# Nanobody edits at the surface of a Nitrosopumilales glutaredoxin

Target, glutaredoxin from Nitrosopumilales: MEKIIVFVVPAVNGHLKIIQSNLKMNHKIEILTTPSCGNCKVVEAMLDEMNIKYTVIDVTEKPEYLEKYPIFTAPGVVIDDKLVFTGIPKKHELLEKLSA

Starting binder, a nanobody (VHH): EVQLVESGGGTVQPGGSLRLSCEVSGTLSRNRLMGWDRQAPGKQRELVATITSRGRPYYADSVKGRFAISRDKDKNTVYLEMNNLKPEDTAVYYCDVLQVISGSGGFIRSWGQGTQVTVSS

This is the structural model for those sequences.
């Protein structure tokens, strides 16, 4: 299933830029988090805004996820069983991965 | 700053048992992982066992059913009971602590100096 997402960002020339992306809504998304992780909340908010389902995995409670996905900082963004981002991704980069 | 002191290593025959202890001192976050890694000569360090702050253990497949990790909440001490030891368990065993940096989600990982475990006839 695909979903068209349109958003507006500042361009380098001082004008607004419209970006249109086709989201595939069948991705398996896991967010590797820690307790009280502010950056993790930012990533969760991005996905919530896009109405995309995801699972939150607290790696201090499920250390098997740190063995499989060795991150040095939360959040880790796992898409279809692959670690794709660490830290806060740029919104357009996240959209590009979810449109593939 | 965290300091880790391992003890309990030694030499045993195959099928024997050992109990490792790690005393952790210094300032520890509430949300931390404590556990044991090991490294045999010429090999990469590997995870052996981890225990969460709530007491949930996790084991590498190679030690499941033979090793048991536990902790003493009052002393910040973590234990590894090793049973039915095999020659392939021979390694330096390191206590490790992984702590979360509040707010950022970053990690601080600390290791001890290690304690030798040798399994030989």
């Amino acid at each position: 299933m695909e979903k068209i997402i349109v958003f507006v960002v500042p361009a380098v020339n001082g004008h607004l830029k419209i970006i249109q992306s086709n989201l595939k809504m069948n991705h398996k998304i896991e967010i590797l988090t820690t307790p009280s992780c502010g950056n993790c909340k930012v990533v969760e908010a991005m996905l919530d805004e896009m109405n995309i389902k995801y699972t939150v995995i607290d790696v201090t409670e499920k250390p098997e996820y740190l063995e499989k996905y060795p991150i040095f900082t939360a959040p880790g963004v796992v898409i279809d069983d692959k670690l794709v981002f660490t830290g806060i991704p740029k919104k357009h980069e996240l959209l590009e991965k979810l449109s593939a | 700053e965290v300091q880790l002191v391992e003890s309990g290593g030694g030499t045993v025959q195959p099928g024997g048992s050992l109990r490792l202890s790690c005393e952790v001192s210094g300032t520890l976050s509430r949300n931390r992982l404590m556990g044991w890694d090991r490294q045999a000569p010429g090999k990469q360090r590997e995870l052996v066992a981890t225990i969460t702050s709530r007491g949930r253990p996790y084991y590498a497949d190679s030690v499941k059913g033979r090793f048991a990790i536990s902790r003493d909440k009052d002393k910040n001490t973590v234990y590894l009971e090793m049973n039915n030891l095999k020659p392939e368990d021979t390694a330096v065993y390191y206590c490790d602590v992984l702590q979360v940096i509040s707010g950022s989600g970053g990690f601080i990982r600390s290791w001890g100096q290690g304690t030798q475990v040798t399994v030989s006839s």

Residues are numbered sequentially along each chain, without an antibody numbering scheme. All structures and outcomes are computed, and none has been confirmed by experiment.

The site has two parts. The target's Thr60–Glu67 stretch, which runs from a loop into a helix and carries several glutamates, faces mainly the binder's CDR2. The target's Thr34–Asn39 and Ile71–Ala74 segments meet CDR3. Each mutant is made from and compared with the baseline, the best design so far, initially the starting binder.

## The acidic stretch and the CDR3 backbone

The predicted grip of the R56K+Y58F+G103S mutant on the target loosens. In CDR2, Arg56 hydrogen-bonds to the backbone of target Glu61 and forms a salt bridge with Glu64, whereas the lysine only grazes Glu61, suggesting that charge alone is insufficient. Phe58 lacks the hydroxyl that bonds to target Glu67, and Ser103 in CDR3 loses the glycine's backbone bonds to target Ser36 and Gly38.

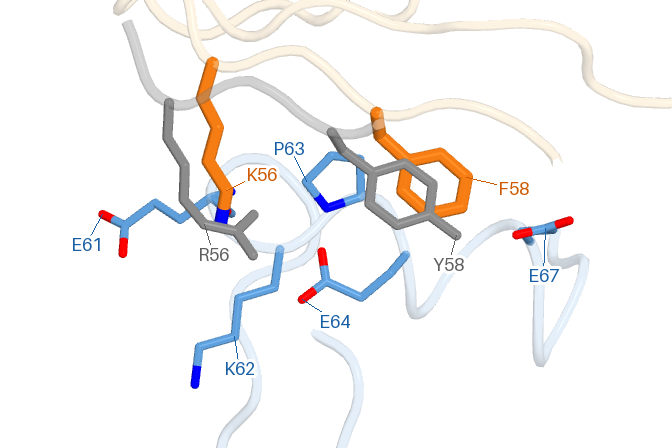
Y58F and R56K beside target Glu61, Glu64 and Glu67, with old side chains gray, new ones orange and target residues blue. Throughout, dashed lines are the polar contacts of just the one model drawn; some don't hold up in repeat predictions, and the text doesn't count them.

By the model's reckoning, the R32K+G103S mutant binds about as well as the baseline, which is retained. Neither residue at CDR1 position 32 steadily touches the target. Ser103 keeps a backbone bond to target Gly38, and binder Ser104 gains one to Asn39, perhaps offsetting contacts lost by binder Phe107.

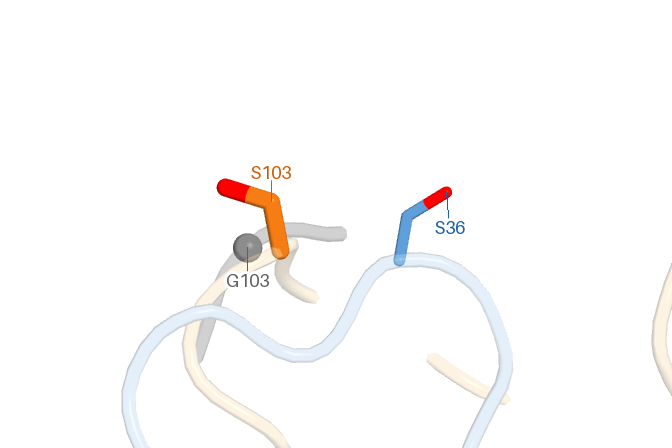
G103S beside target Ser36.

Carrying L33I+Y58W+G105Y, the binder is severely impaired in predicted binding. The model cannot place it reliably, so only the old contacts offer clues. Leu33 in CDR1 rests on target Thr60 and Pro63, and Gly105 bonds through its backbone to target Thr73 and Ala74, a close approach that may leave no room for a ring.

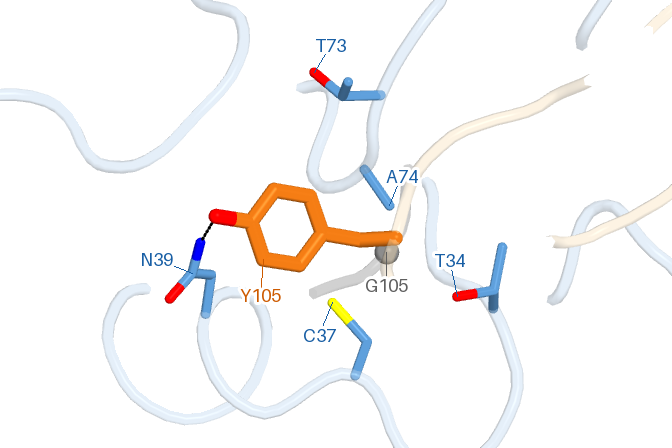
G105Y beside target Thr34, Thr73 and Ala74.

Against the target, the Y58Q+V100I+G103R mutant is predicted to perform far worse than the baseline. No dependable pose emerges. Glutamine removes the ring lying on target Pro63, Glu64 and Glu67, while the other edits add bulk where CDR3 meets target Thr34, Ser36 and Gly38. Any of these could be responsible.

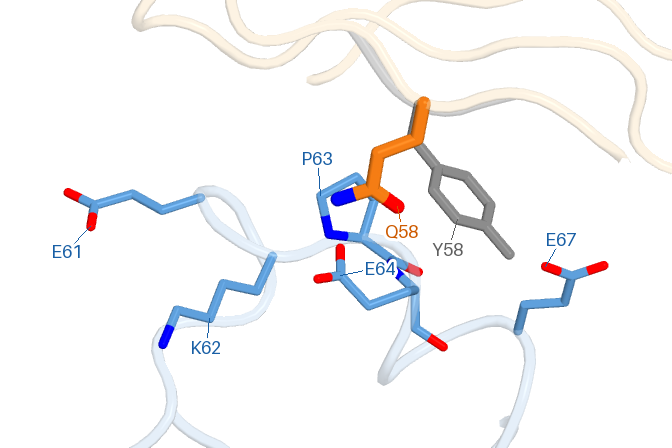
Y58Q, laid onto the earlier pose, beside target Pro63, Glu64 and Glu67.

The R56H+V100Y mutant should bind much less avidly than the baseline, and its placement is uncertain. Histidine is shorter than arginine and mostly neutral, making it a poor partner for target Glu64. Tyrosine puts a large ring where binder Val100 meets target Thr34.

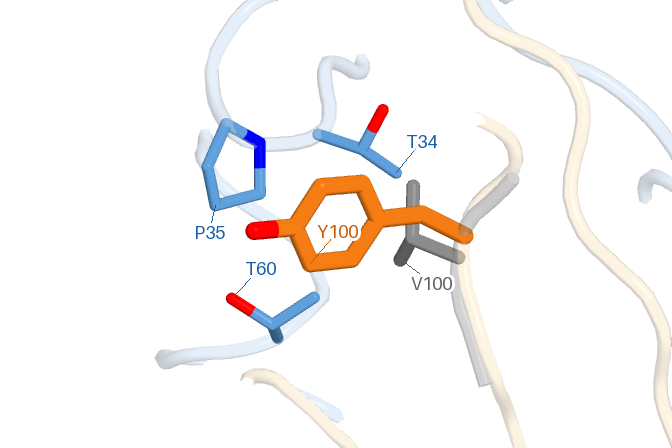
V100Y beside target Thr34, Pro35 and Thr60.

Following T52R+L98H+G103E, the binder is expected to bind far more weakly, with no settled pose. The compact Thr52 of CDR2 fits against target Glu61 and Pro63, where arginine may be too large despite its complementary charge. In CDR3, a polar ring replaces Leu98 near target Leu66, and an acid replaces Gly103.

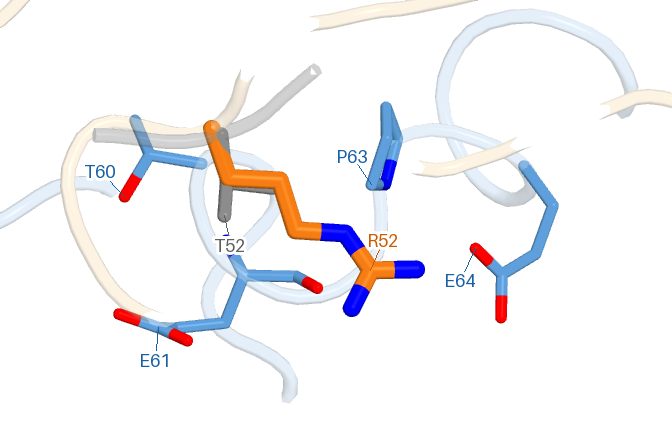
T52R beside target Glu61, Pro63 and Glu64.

## The hydrophobic patch and its rim

The modelled grip of the Y58W+F107Y mutant loosens sharply, leaving no reliable pose. Phe107 in CDR3 occupies a largely hydrophobic patch formed by target Thr34, Val59, Leu66 and Ile71–Thr73, where an added hydroxyl might be buried without a partner. Trp58 also appeared in an earlier setback, so it is equally suspect.

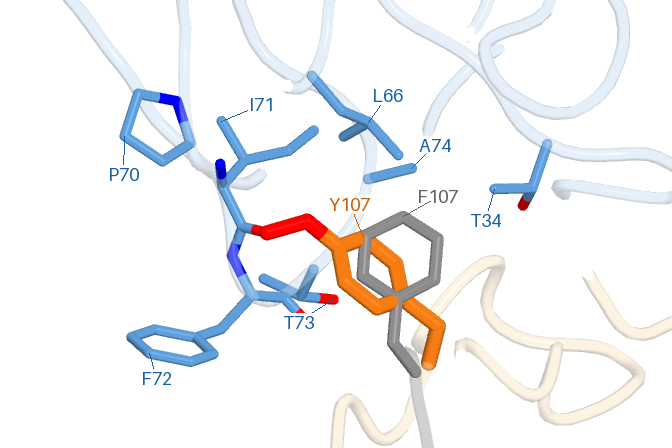
F107Y beside target Thr34, Leu66, Ile71 and Phe72.

In the model, the T52Y+L98A+G105P mutant is a weaker binder than the baseline, and its position is unresolved. Proline restricts the backbone and removes the amide hydrogen at binder position 105, which could disrupt bonding to target Thr73 and Ala74. Tyr52 adds bulk beside target Pro63, and Ala98 shortens a side chain only marginally in contact.

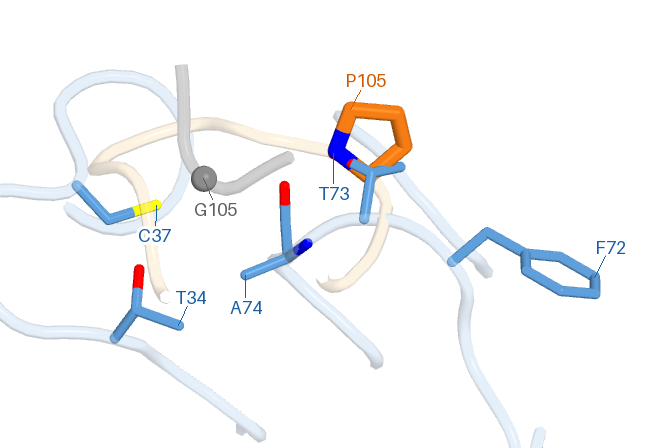
G105P, laid onto the earlier pose, beside target Phe72, Thr73 and Ala74.

With Y58F+V100H+F107M, the binder is improved in predicted binding and becomes the baseline. The pose shifts. Where Val100 touched target Thr34, His100 lies against Ser36 and hydrogen-bonds to its backbone. Binder Leu98 and Ile108 now reach target Leu66 and Thr34, respectively. These gains may outweigh the losses: Met107 only brushes target Phe72 and Thr73, Phe58 keeps its packing but lacks the hydrogen bond, and binder Thr52 and the Arg56 salt bridge disengage.

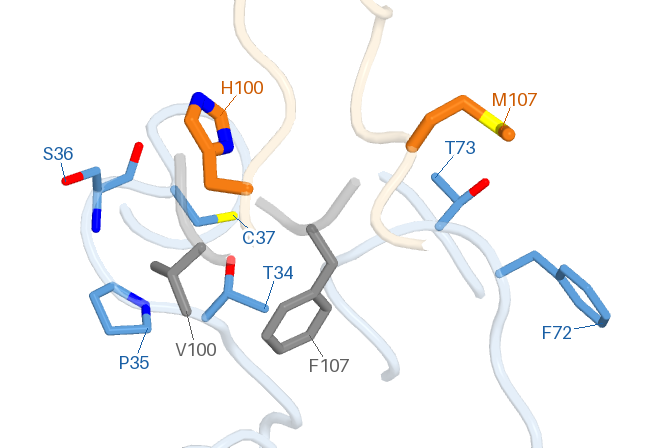
F107M and V100H near target Thr34, Ser36 and Phe72, with the old binder laid onto the new pose.

The N31D+L33F+L98I mutant is predicted to perform much worse than this baseline, and the model finds no convincing pose. Asp31 brings negative charge to a CDR1 position touching target Pro35, near an acidic surface. Phe33 may crowd target Thr60 and Pro63, and Ile98 reshapes the contact with Leu66.

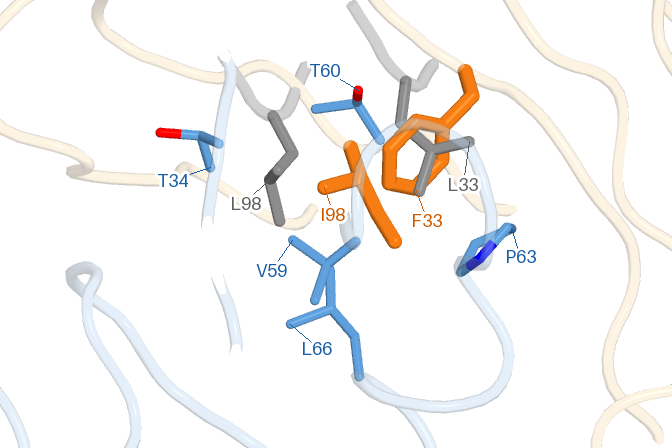
L33F and L98I near target Thr60, Pro63 and Leu66.

The G103N+G106R+M107L mutant should bind more avidly than the baseline, and replaces it. The pose moves again. Unlike the methionine, Leu107 settles against target Thr34, Leu66, Ile71 and Phe72, with a backbone bond to Phe72. Asn103 rests on target Ser36 and bonds to the Gly38 backbone, where the glycine had lost contact. Arg106 makes little contact and gives up the glycine's bond to target Ala74. Binder Thr52 and the Arg56 salt bridge re-engage, although His100 loses its hydrogen bond. Refilling the patch plausibly helps, but no edit is tested alone.

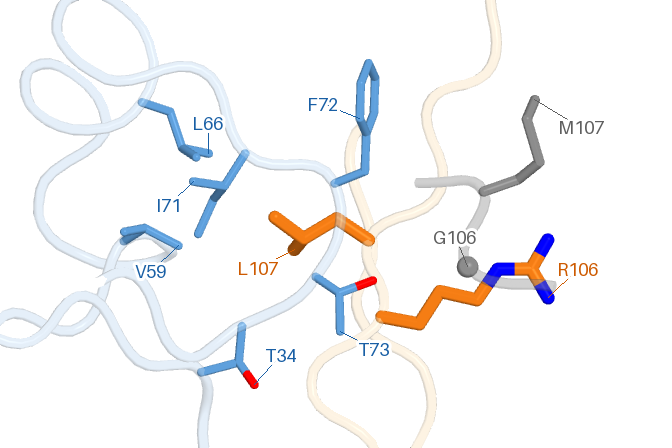
M107L and G106R near target Leu66, Ile71 and Phe72, with the old binder laid onto the new pose.

## The CDR3 tip and the CDR2 contacts

Following F58Y+S104G, the binder is expected to bind more weakly. Tyr58 lies on target Glu64 and Glu67 just as the phenylalanine does, and position 104 makes only glancing contact before and after. Binder Leu107 loses target Leu66, possibly because the extra glycine loosens the loop.

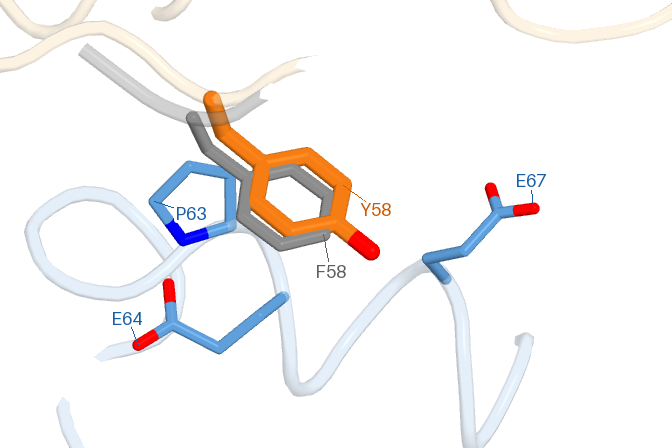
F58Y beside target Pro63, Glu64 and Glu67.

The computed grip of the R56H+G105F+L107F mutant weakens greatly, and no pose is trustworthy. Phenylalanine fits position 107 in the starting binder, so suspicion falls more on replacing Arg56, the partner of target Glu64, and on adding a ring where Gly105 bonds to target Ala74.

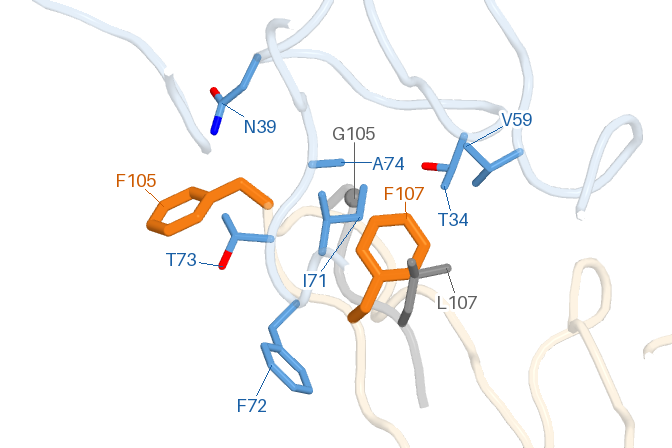
L107F and G105F near target Ile71, Phe72 and Ala74.

By the model's estimate, the L33K+S104P+L107R mutant is a far weaker binder than the baseline, with no clear placement. Charged side chains replace the leucines that cover target Pro63 and the hydrophobic patch, and burying charge is usually costly. Pro104 may also distort CDR3.

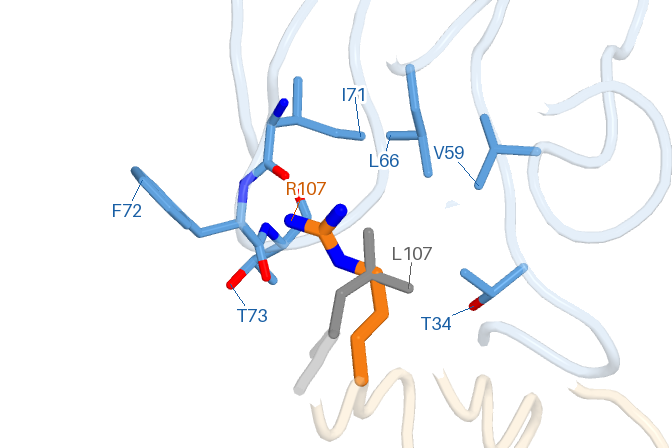
L107R, laid onto the earlier pose, beside target Val59, Leu66 and Ile71.

Carrying R56G+L98I+S102Q, the binder is impaired in predicted binding. Gly56 loses the arginine's bonds to target Glu61 and Glu64, a likely cause. Ile98 gains packing on target Leu66 and Gln102 skims Ser36, but binder Asn103 loses its bond to Gly38, and Leu107 its packing on Phe72.

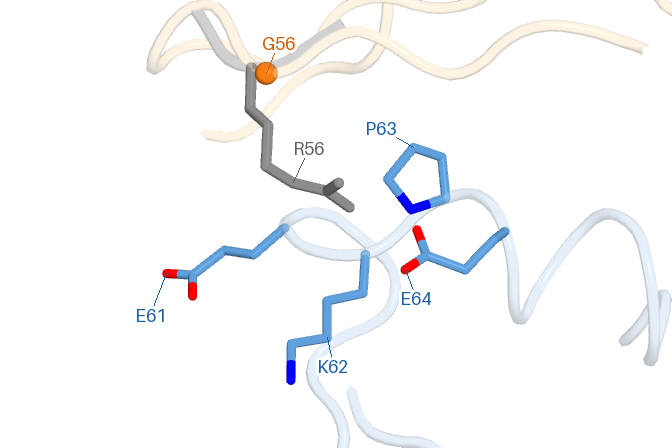
R56G beside target Glu61 and Glu64.

Against the target, the F58Y+S102G mutant is predicted to perform better than the baseline, and is kept. Contacts at the edited positions do not explain this: Tyr58 still lies on target Glu64 and Glu67, and Gly102 grazes Pro35 as the serine did. Because F58Y fares worse when paired with S104G, the placement of the glycine appears to matter.

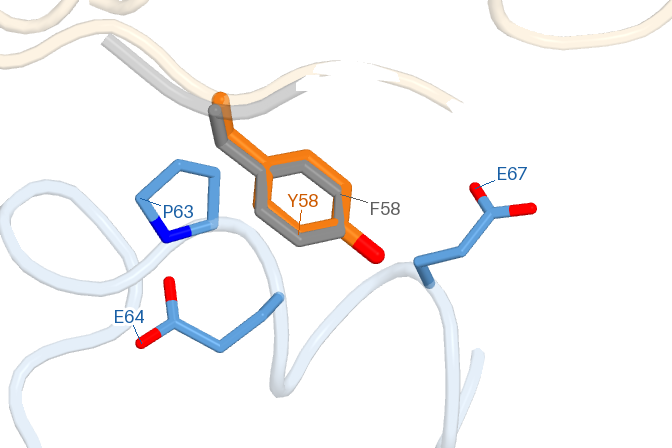
F58Y beside target Pro63, Glu64 and Glu67.

## The assembled interface

This last mutant is the best overall, with a confidently modelled interface and predicted binding far better than at the start. Its net edits are V100H+S102G+G103N+G106R+F107L, all in CDR3.

Final binder: EVQLVESGGGTVQPGGSLRLSCEVSGTLSRNRLMGWDRQAPGKQRELVATITSRGRPYYADSVKGRFAISRDKDKNTVYLEMNNLKPEDTAVYYCDVLQHIGNSGRLIRSWGQGTQVTVSS

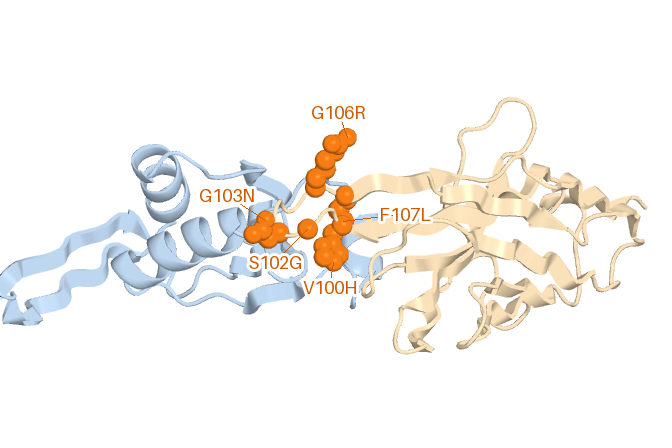
The final complex, with the target pale blue, the binder pale orange and side chains that differ from the start as orange spheres.

Along the target's acidic stretch, the predictions favor binder Arg54 and Arg56 opposite Glu61 and Glu64, and tyrosine or phenylalanine at 58 against Glu64 and Glu67. Binder Leu33, Thr50 and Thr52 supply modest, uncharged side chains around target Pro63.

In CDR3, they favor a hydrophobic residue at 107, leucine in the best design, to cover target Val59, Leu66 and Phe72. His100 and Asn103 line the target's Thr34–Gly38 segment, with glycine at 102, while Gly105 pairs its backbone with target Ala74.

The predictions argue against replacing binder Arg56 or Gly105, enlarging Thr52, changing Leu33, or putting tryptophan at 58 or a polar group at 107. Each caution is an inference from mutants carrying several edits.